# Reading a Nanobody Interface on an AAA Family ATPase, One Residue at a Time

The residue to look at first is a leucine on a strand of the target, because the binder uses it in two ways: its side chain is a greasy surface to pack against, and its backbone is a partner for hydrogen bonds. The target is an AAA family ATPase from Actinomycetes, and the shown sequence may be only one domain of it. The binder is a nanobody. Every structure and every outcome below was computed by a model; nothing was measured at the bench.

Target sequence: MSHGESFLAFCRERASVRGLWVLDEPESALTFENCLALTAFLLERLEAGCQVLLSTHSPVLAALPGARILEAGEHGLREARWEDLETVDHWRRFLAGPERYLRHL

Starting nanobody: QVQLQESGGGLVQAGGSLRLSCAASGSIFSNAIWGWYRQAPGKEREFVAGITTGGSTWYADSVKGRFTISRDNAKNTVYLQMNSLKPEDTAVYYCAVLQLPDASMIVLVQPNYQYWGQGTQVTVSS

Residues are numbered sequentially along each chain, not by an antibody scheme. The leucine is the target's L77. In the starting design, the binder's N31 (CDR1) and T52 (CDR2) packed against it, while T52, T53 and G54 (all CDR2) hydrogen-bonded to its backbone. The long CDR3 lay along two other stretches of the target, pairing backbone to backbone with V52, L54 and T56 on one and R68, L70 and A72 on the other. Each step below made one replacement in the template, meaning the best design so far. Before reading on past each replacement, try to guess its outcome.

## 1. W to R at position 58

W58 sits in CDR2. Replacing it with arginine left predicted binding about where it was, so the template kept W58. The tryptophan had packed on the target's R68, L70 and E79 and hydrogen-bonded to E79. The arginine formed a salt bridge with E79 but lost L70 and lay close to R68, which carries the same charge. Those gains and losses may have roughly cancelled.

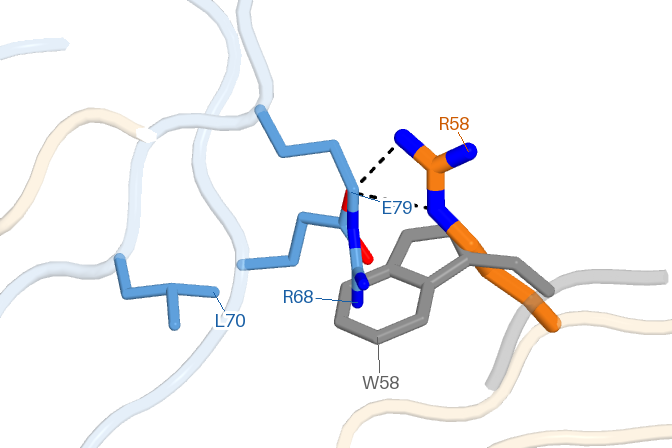
W to R at position 58, with the old side chain in gray, the new one in orange and the target's R68, L70 and E79 in blue. In every panel, a dashed line is a polar contact in that particular model; the text goes by what most predictions agree on, which may be fewer bonds.

## 2. N to V at position 31

This CDR1 replacement is predicted to weaken binding greatly, and N31 stayed. The asparagine had packed on the target's L77; with valine, the model could not settle on a reliable placement of the binder. The contacts do not explain this, since a hydrophobic valine might have been expected to suit a leucine.

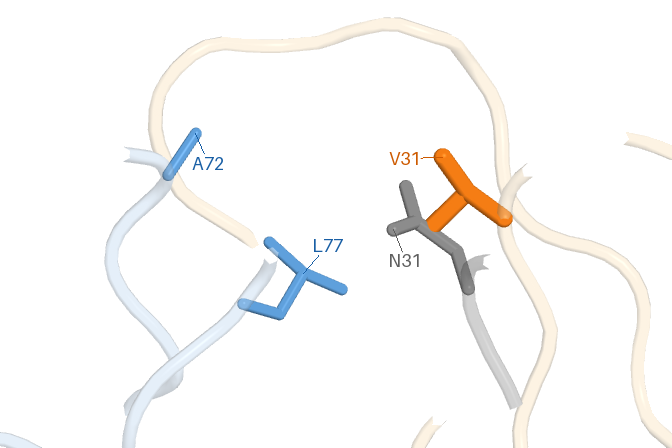
N to V at position 31, near the target's A72 and L77.

## 3. S to D at position 104

In CDR3, this replacement scored level with the template in the model, and S104 was kept. Serine and aspartate made the same listed contact, a backbone-to-backbone hydrogen bond with the target's A72. Because that bond does not involve the side chain, the new negative charge may simply have had little to act on.

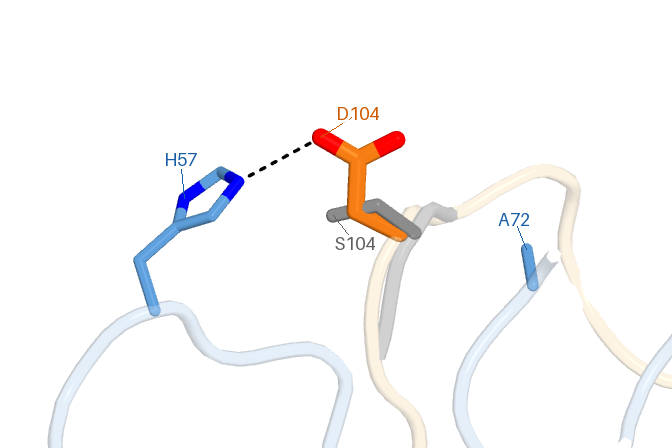
S to D at position 104, with the target's H57 and A72.

## 4. T to N at position 53

Predicted affinity increased with this CDR2 replacement, and N53 was carried forward into the template. The threonine's side chain had hydrogen-bonded to the backbone of the target's L77. Asparagine kept that bond and also packed on G76. Elsewhere, the binder's L100 gained packing on L77 and Q110 gained a side-chain hydrogen bond to the backbone of C50, while T52 lost its packing on L77. The slightly larger polar side chain may have helped by reaching G76 without giving up its bond.

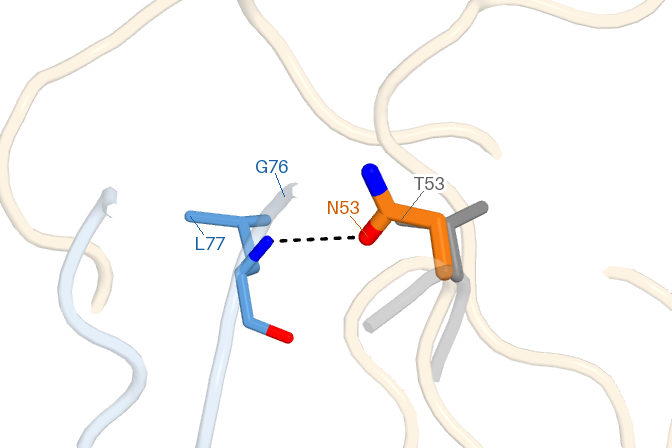
T to N at position 53, beside the target's G76 and L77.

## 5. L to Y at position 108

Predicted binding was weaker with tyrosine here in CDR3, so L108 remained. The new residue actually touched more: it kept L53 and the backbone bond with R68, then added packing on R68 and L70 and a side-chain hydrogen bond to R68. Its neighbors paid, however. P101 lost L53, V109 lost G66, and Q110 lost its bond to C50, although V107 and Q110 each picked up a new contact. The tyrosine's bulk may have disturbed the residues around it.

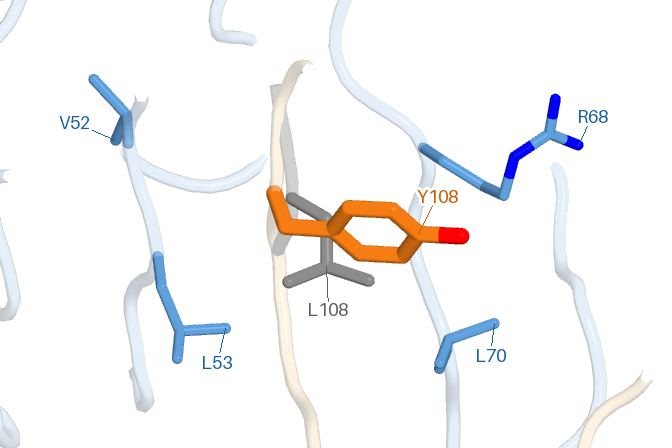
L to Y at position 108, among the target's V52, L53, R68 and L70.

## 6. L to R at position 100

This CDR3 replacement is predicted to diminish binding severely, and L100 was retained. The leucine had packed on two target leucines, L53 and L77. With arginine, the modelled complex had no trustworthy arrangement. A charged side chain is probably a poor substitute where the partners are hydrophobic.

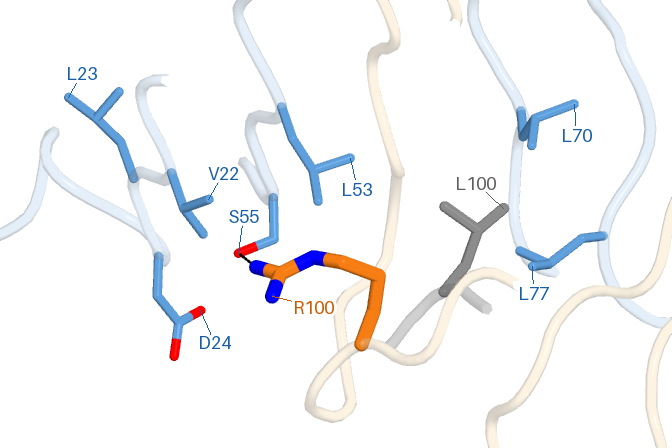
L to R at position 100, with nearby target residues including L53, L70 and L77.

## 7. G to S at position 54

The serine variant scored far below the template in the model, so G54 stayed in CDR2. The glycine's backbone had bonded with the backbone of the target's L77 and also with R78. Serine packed on G76 and made a side-chain hydrogen bond to L77's backbone, but both original bonds were gone. So were I33's packing on L70, S56's on E79 and W58's on L70. Even a small added side chain may have been too much here.

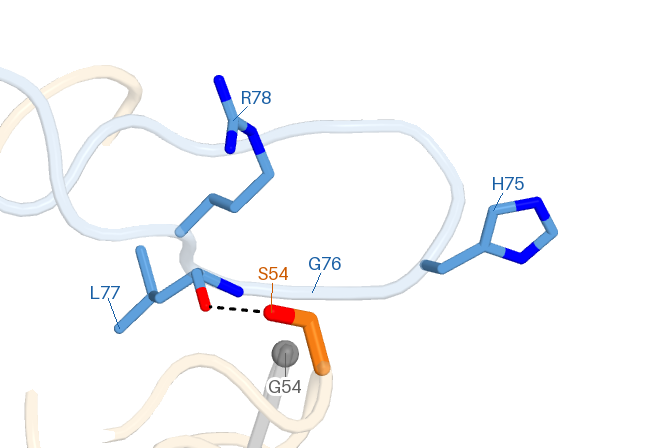
G to S at position 54, near the target's H75, G76, L77 and R78.

## 8. N to Q at position 112

Predicted affinity hardly moved, and the template kept N112, near the end of CDR3. The asparagine had packed on the target's Q51 and hydrogen-bonded to it. Glutamine kept only the packing, and Q110 lost its bond to C50. The two side chains are alike in polarity, which may be why the swap was tolerated.

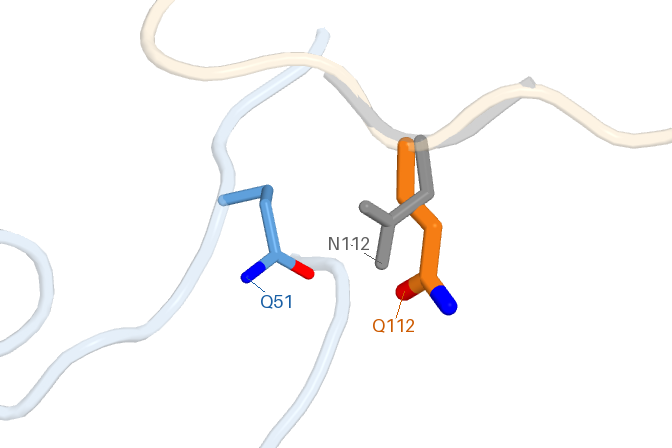
N to Q at position 112, facing the target's Q51.

## 9. Q to N at position 110

With this CDR3 replacement, predicted binding was again about equal, and Q110 stayed. The glutamine's side chain had hydrogen-bonded to the backbone of C50; asparagine packed on Q51 instead, and I33 lost L70. The shorter side chain remained polar, and losing the one bond seems to have cost little.

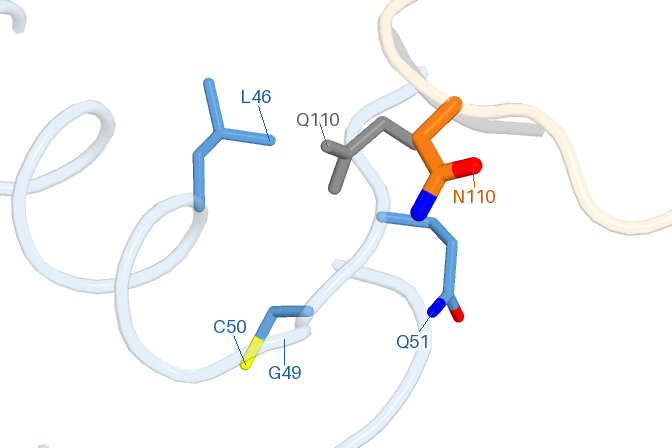
Q to N at position 110, with the target's L46, G49, C50 and Q51.

## 10. T to V at position 52

Valine in CDR2 neither strengthened nor weakened predicted binding noticeably, so T52 was kept. The threonine had packed on L70 and hydrogen-bonded to L77's backbone. Valine gave up the bond but packed on both leucines. I106 gained L53, while N53 lost its bond to L77 and S104 lost one to H57. Extra hydrophobic contact may have made up for the lost polar ones.

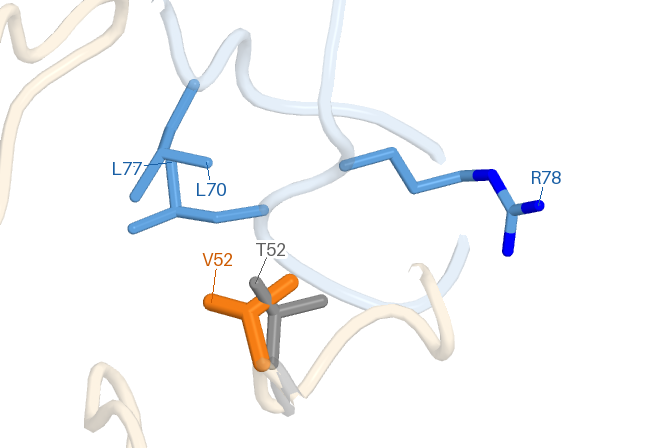
T to V at position 52, beside the target's L70, L77 and R78.

## 11. W to N at position 58

Back at this CDR2 position, asparagine also matched the template in predicted binding, and W58 remained. The tryptophan's packing on R68, L70 and E79 and its bond to E79 gave way to a faint touch on R68. I33 also lost L70, and S104 lost H57. Since so much contact vanished without a predicted penalty, this aromatic side chain probably contributes little.

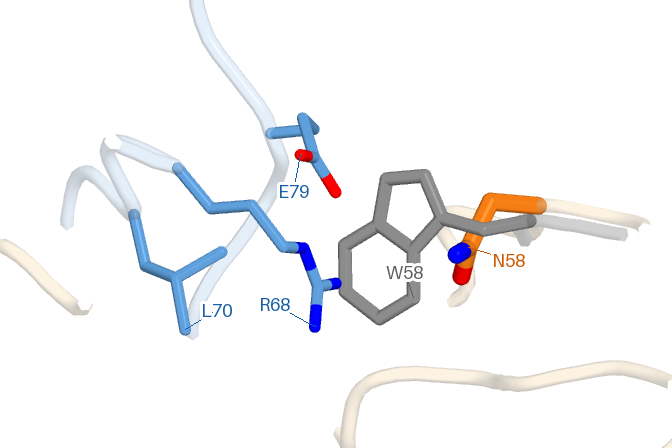
W to N at position 58, with the target's R68, L70 and E79.

## 12. P to V at position 101

This CDR3 replacement is predicted to weaken binding by a large margin, and P101 was retained. The proline had packed on the target's L53; the valine variant gave no dependable placement. Both side chains are hydrophobic, so the contacts alone do not account for the drop.

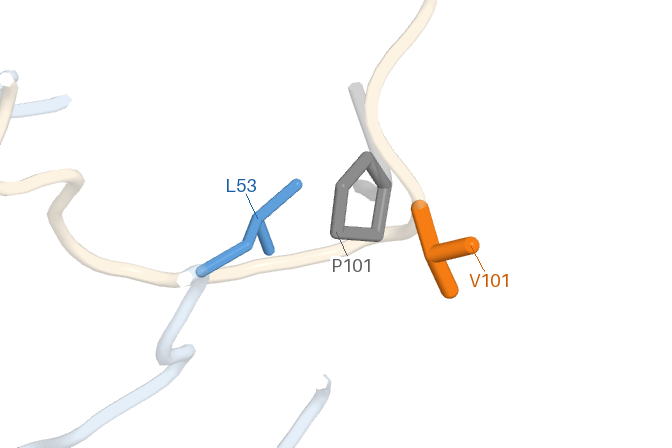
P to V at position 101, with the variant laid onto the earlier design's pose near the target's L53.

## 13. P to V at position 111

Here, late in CDR3, the replacement is predicted to strengthen binding, and V111 joined N53 in the template. The proline had only grazed the target's Q51, whereas valine packed on L20. Q110 gained a side-chain bond to the backbone of L46, and N112 a backbone bond to Q51; S104 lost H57 and V109 lost G66. A hydrophobic side chain meeting a leucine is a plausible source of the gain.

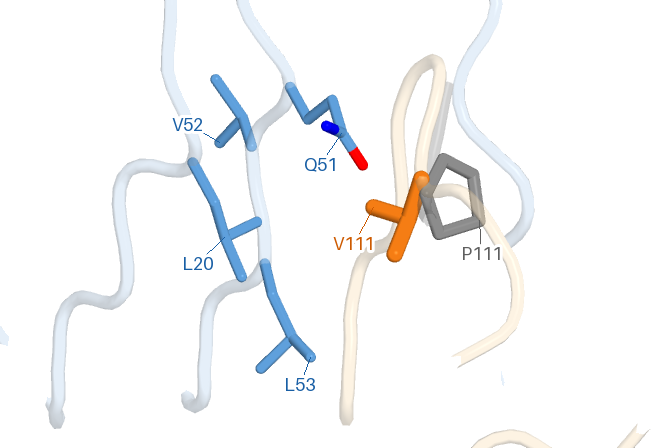
P to V at position 111, with the target's L20, Q51, V52 and L53.

## 14. G to L at position 55

Leucine at this CDR2 position left predicted binding essentially unchanged, and G55 was kept. The glycine had lightly touched L77 and R78; the leucine touched only L77, just as lightly. The binder's F29, in CDR1, newly packed on the target's E5 and E13. The added hydrophobic bulk seems to have found no real partner.

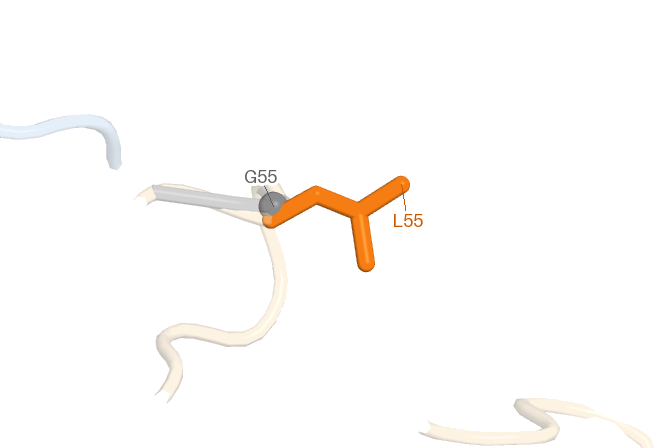
G to L at position 55, with the old binder laid onto the new pose and no target residue close enough to be drawn.

## 15. T to W at position 52

Tryptophan is predicted to reduce affinity sharply, so T52 again stayed. The threonine's hydrogen bond to L77's backbone was replaced by packing on L77. At the same time N31 lost its packing on that leucine, and G54 lost its backbone bonds to L77 and R78. Valine had been tolerated here, so size, more than hydrophobic character, may be the problem.

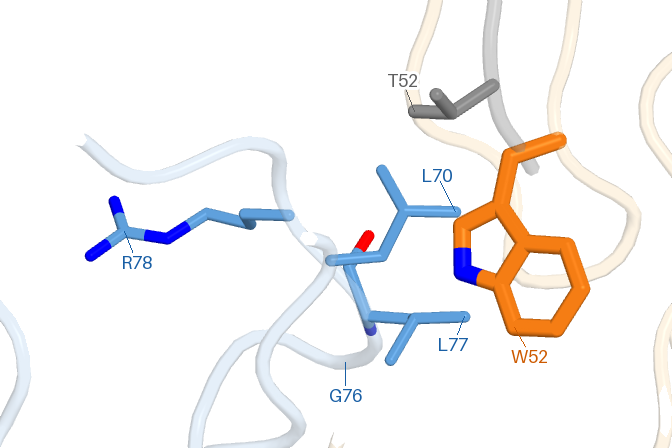
T to W at position 52, near the target's L70, G76, L77 and R78.

## 16. Q to I at position 110

Isoleucine scored far below the template in the model, and Q110 was retained. The glutamine's side chain had bonded to the backbones of L46 and C50 and packed on L46. The isoleucine variant produced no convincing pose. Its side chain cannot hydrogen-bond, unlike that of the asparagine tolerated earlier, so polarity may matter here.

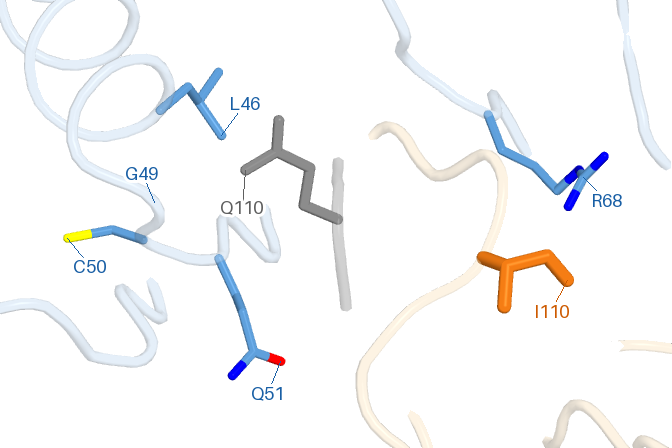
Q to I at position 110, with the variant laid onto the earlier design's pose near the target's L46, G49, C50, Q51 and R68.

## 17. V to A at position 109

In CDR3, alanine held predicted binding level, and V109 stayed. The valine had packed on L46, L64 and A67 and paired backbone to backbone with V52. Alanine lost only L64, while L108 gained L70. The smaller side chain was still hydrophobic and kept most of the contacts, which may be why little changed.

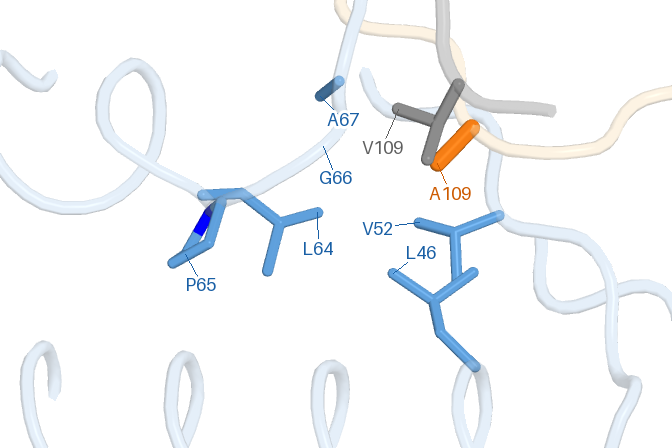
V to A at position 109, among the target's L46, V52, L64, P65, G66 and A67.

## The best design

The best design was the template from step 13: the starting nanobody with N53 and V111. Its predicted binding is far stronger than the start's, and the model was confident of its interface.

Final nanobody: QVQLQESGGGLVQAGGSLRLSCAASGSIFSNAIWGWYRQAPGKEREFVAGITNGGSTWYADSVKGRFTISRDNAKNTVYLQMNSLKPEDTAVYYCAVLQLPDASMIVLVQVNYQYWGQGTQVTVSS

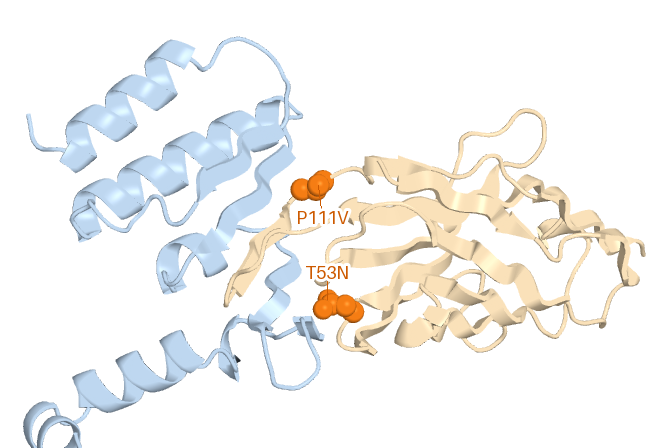
The whole final complex, with the target in pale blue, the binder in pale orange and the side chains that differ from the start as orange spheres.

## What this target wants from a binder

The predictions favor a CDR3 that pairs its backbone with the target's strands and sets hydrophobic side chains against its leucines. L100 should stay uncharged and hydrophobic, L108 did better than the larger tyrosine, and V111 was preferred to proline. At 109, valine and alanine served equally. P101 was also favored over valine, for reasons the contacts do not show. M105, I106 and V107 make many contacts but were never varied, so their importance is untested.

Around L77, the predictions favor small or polar CDR2 residues: glycine at 54, asparagine over threonine at 53, and threonine or valine, but not tryptophan, at 52. N31 was favored over valine, again without a clear reason. Position 110 appears to need a polar side chain, with glutamine or asparagine accepted and isoleucine not.

Positions 55, 58, 104 and 112 tolerated every replacement tried, so they look like places to adjust other properties. The main things to avoid are charge facing L53 and L77, bulk at 52, and any side chain at 54. Contact counting is also a poor guide by itself: tyrosine at 108 touched more and was predicted to bind less well, while asparagine at 58 touched almost nothing and cost nothing the model could see.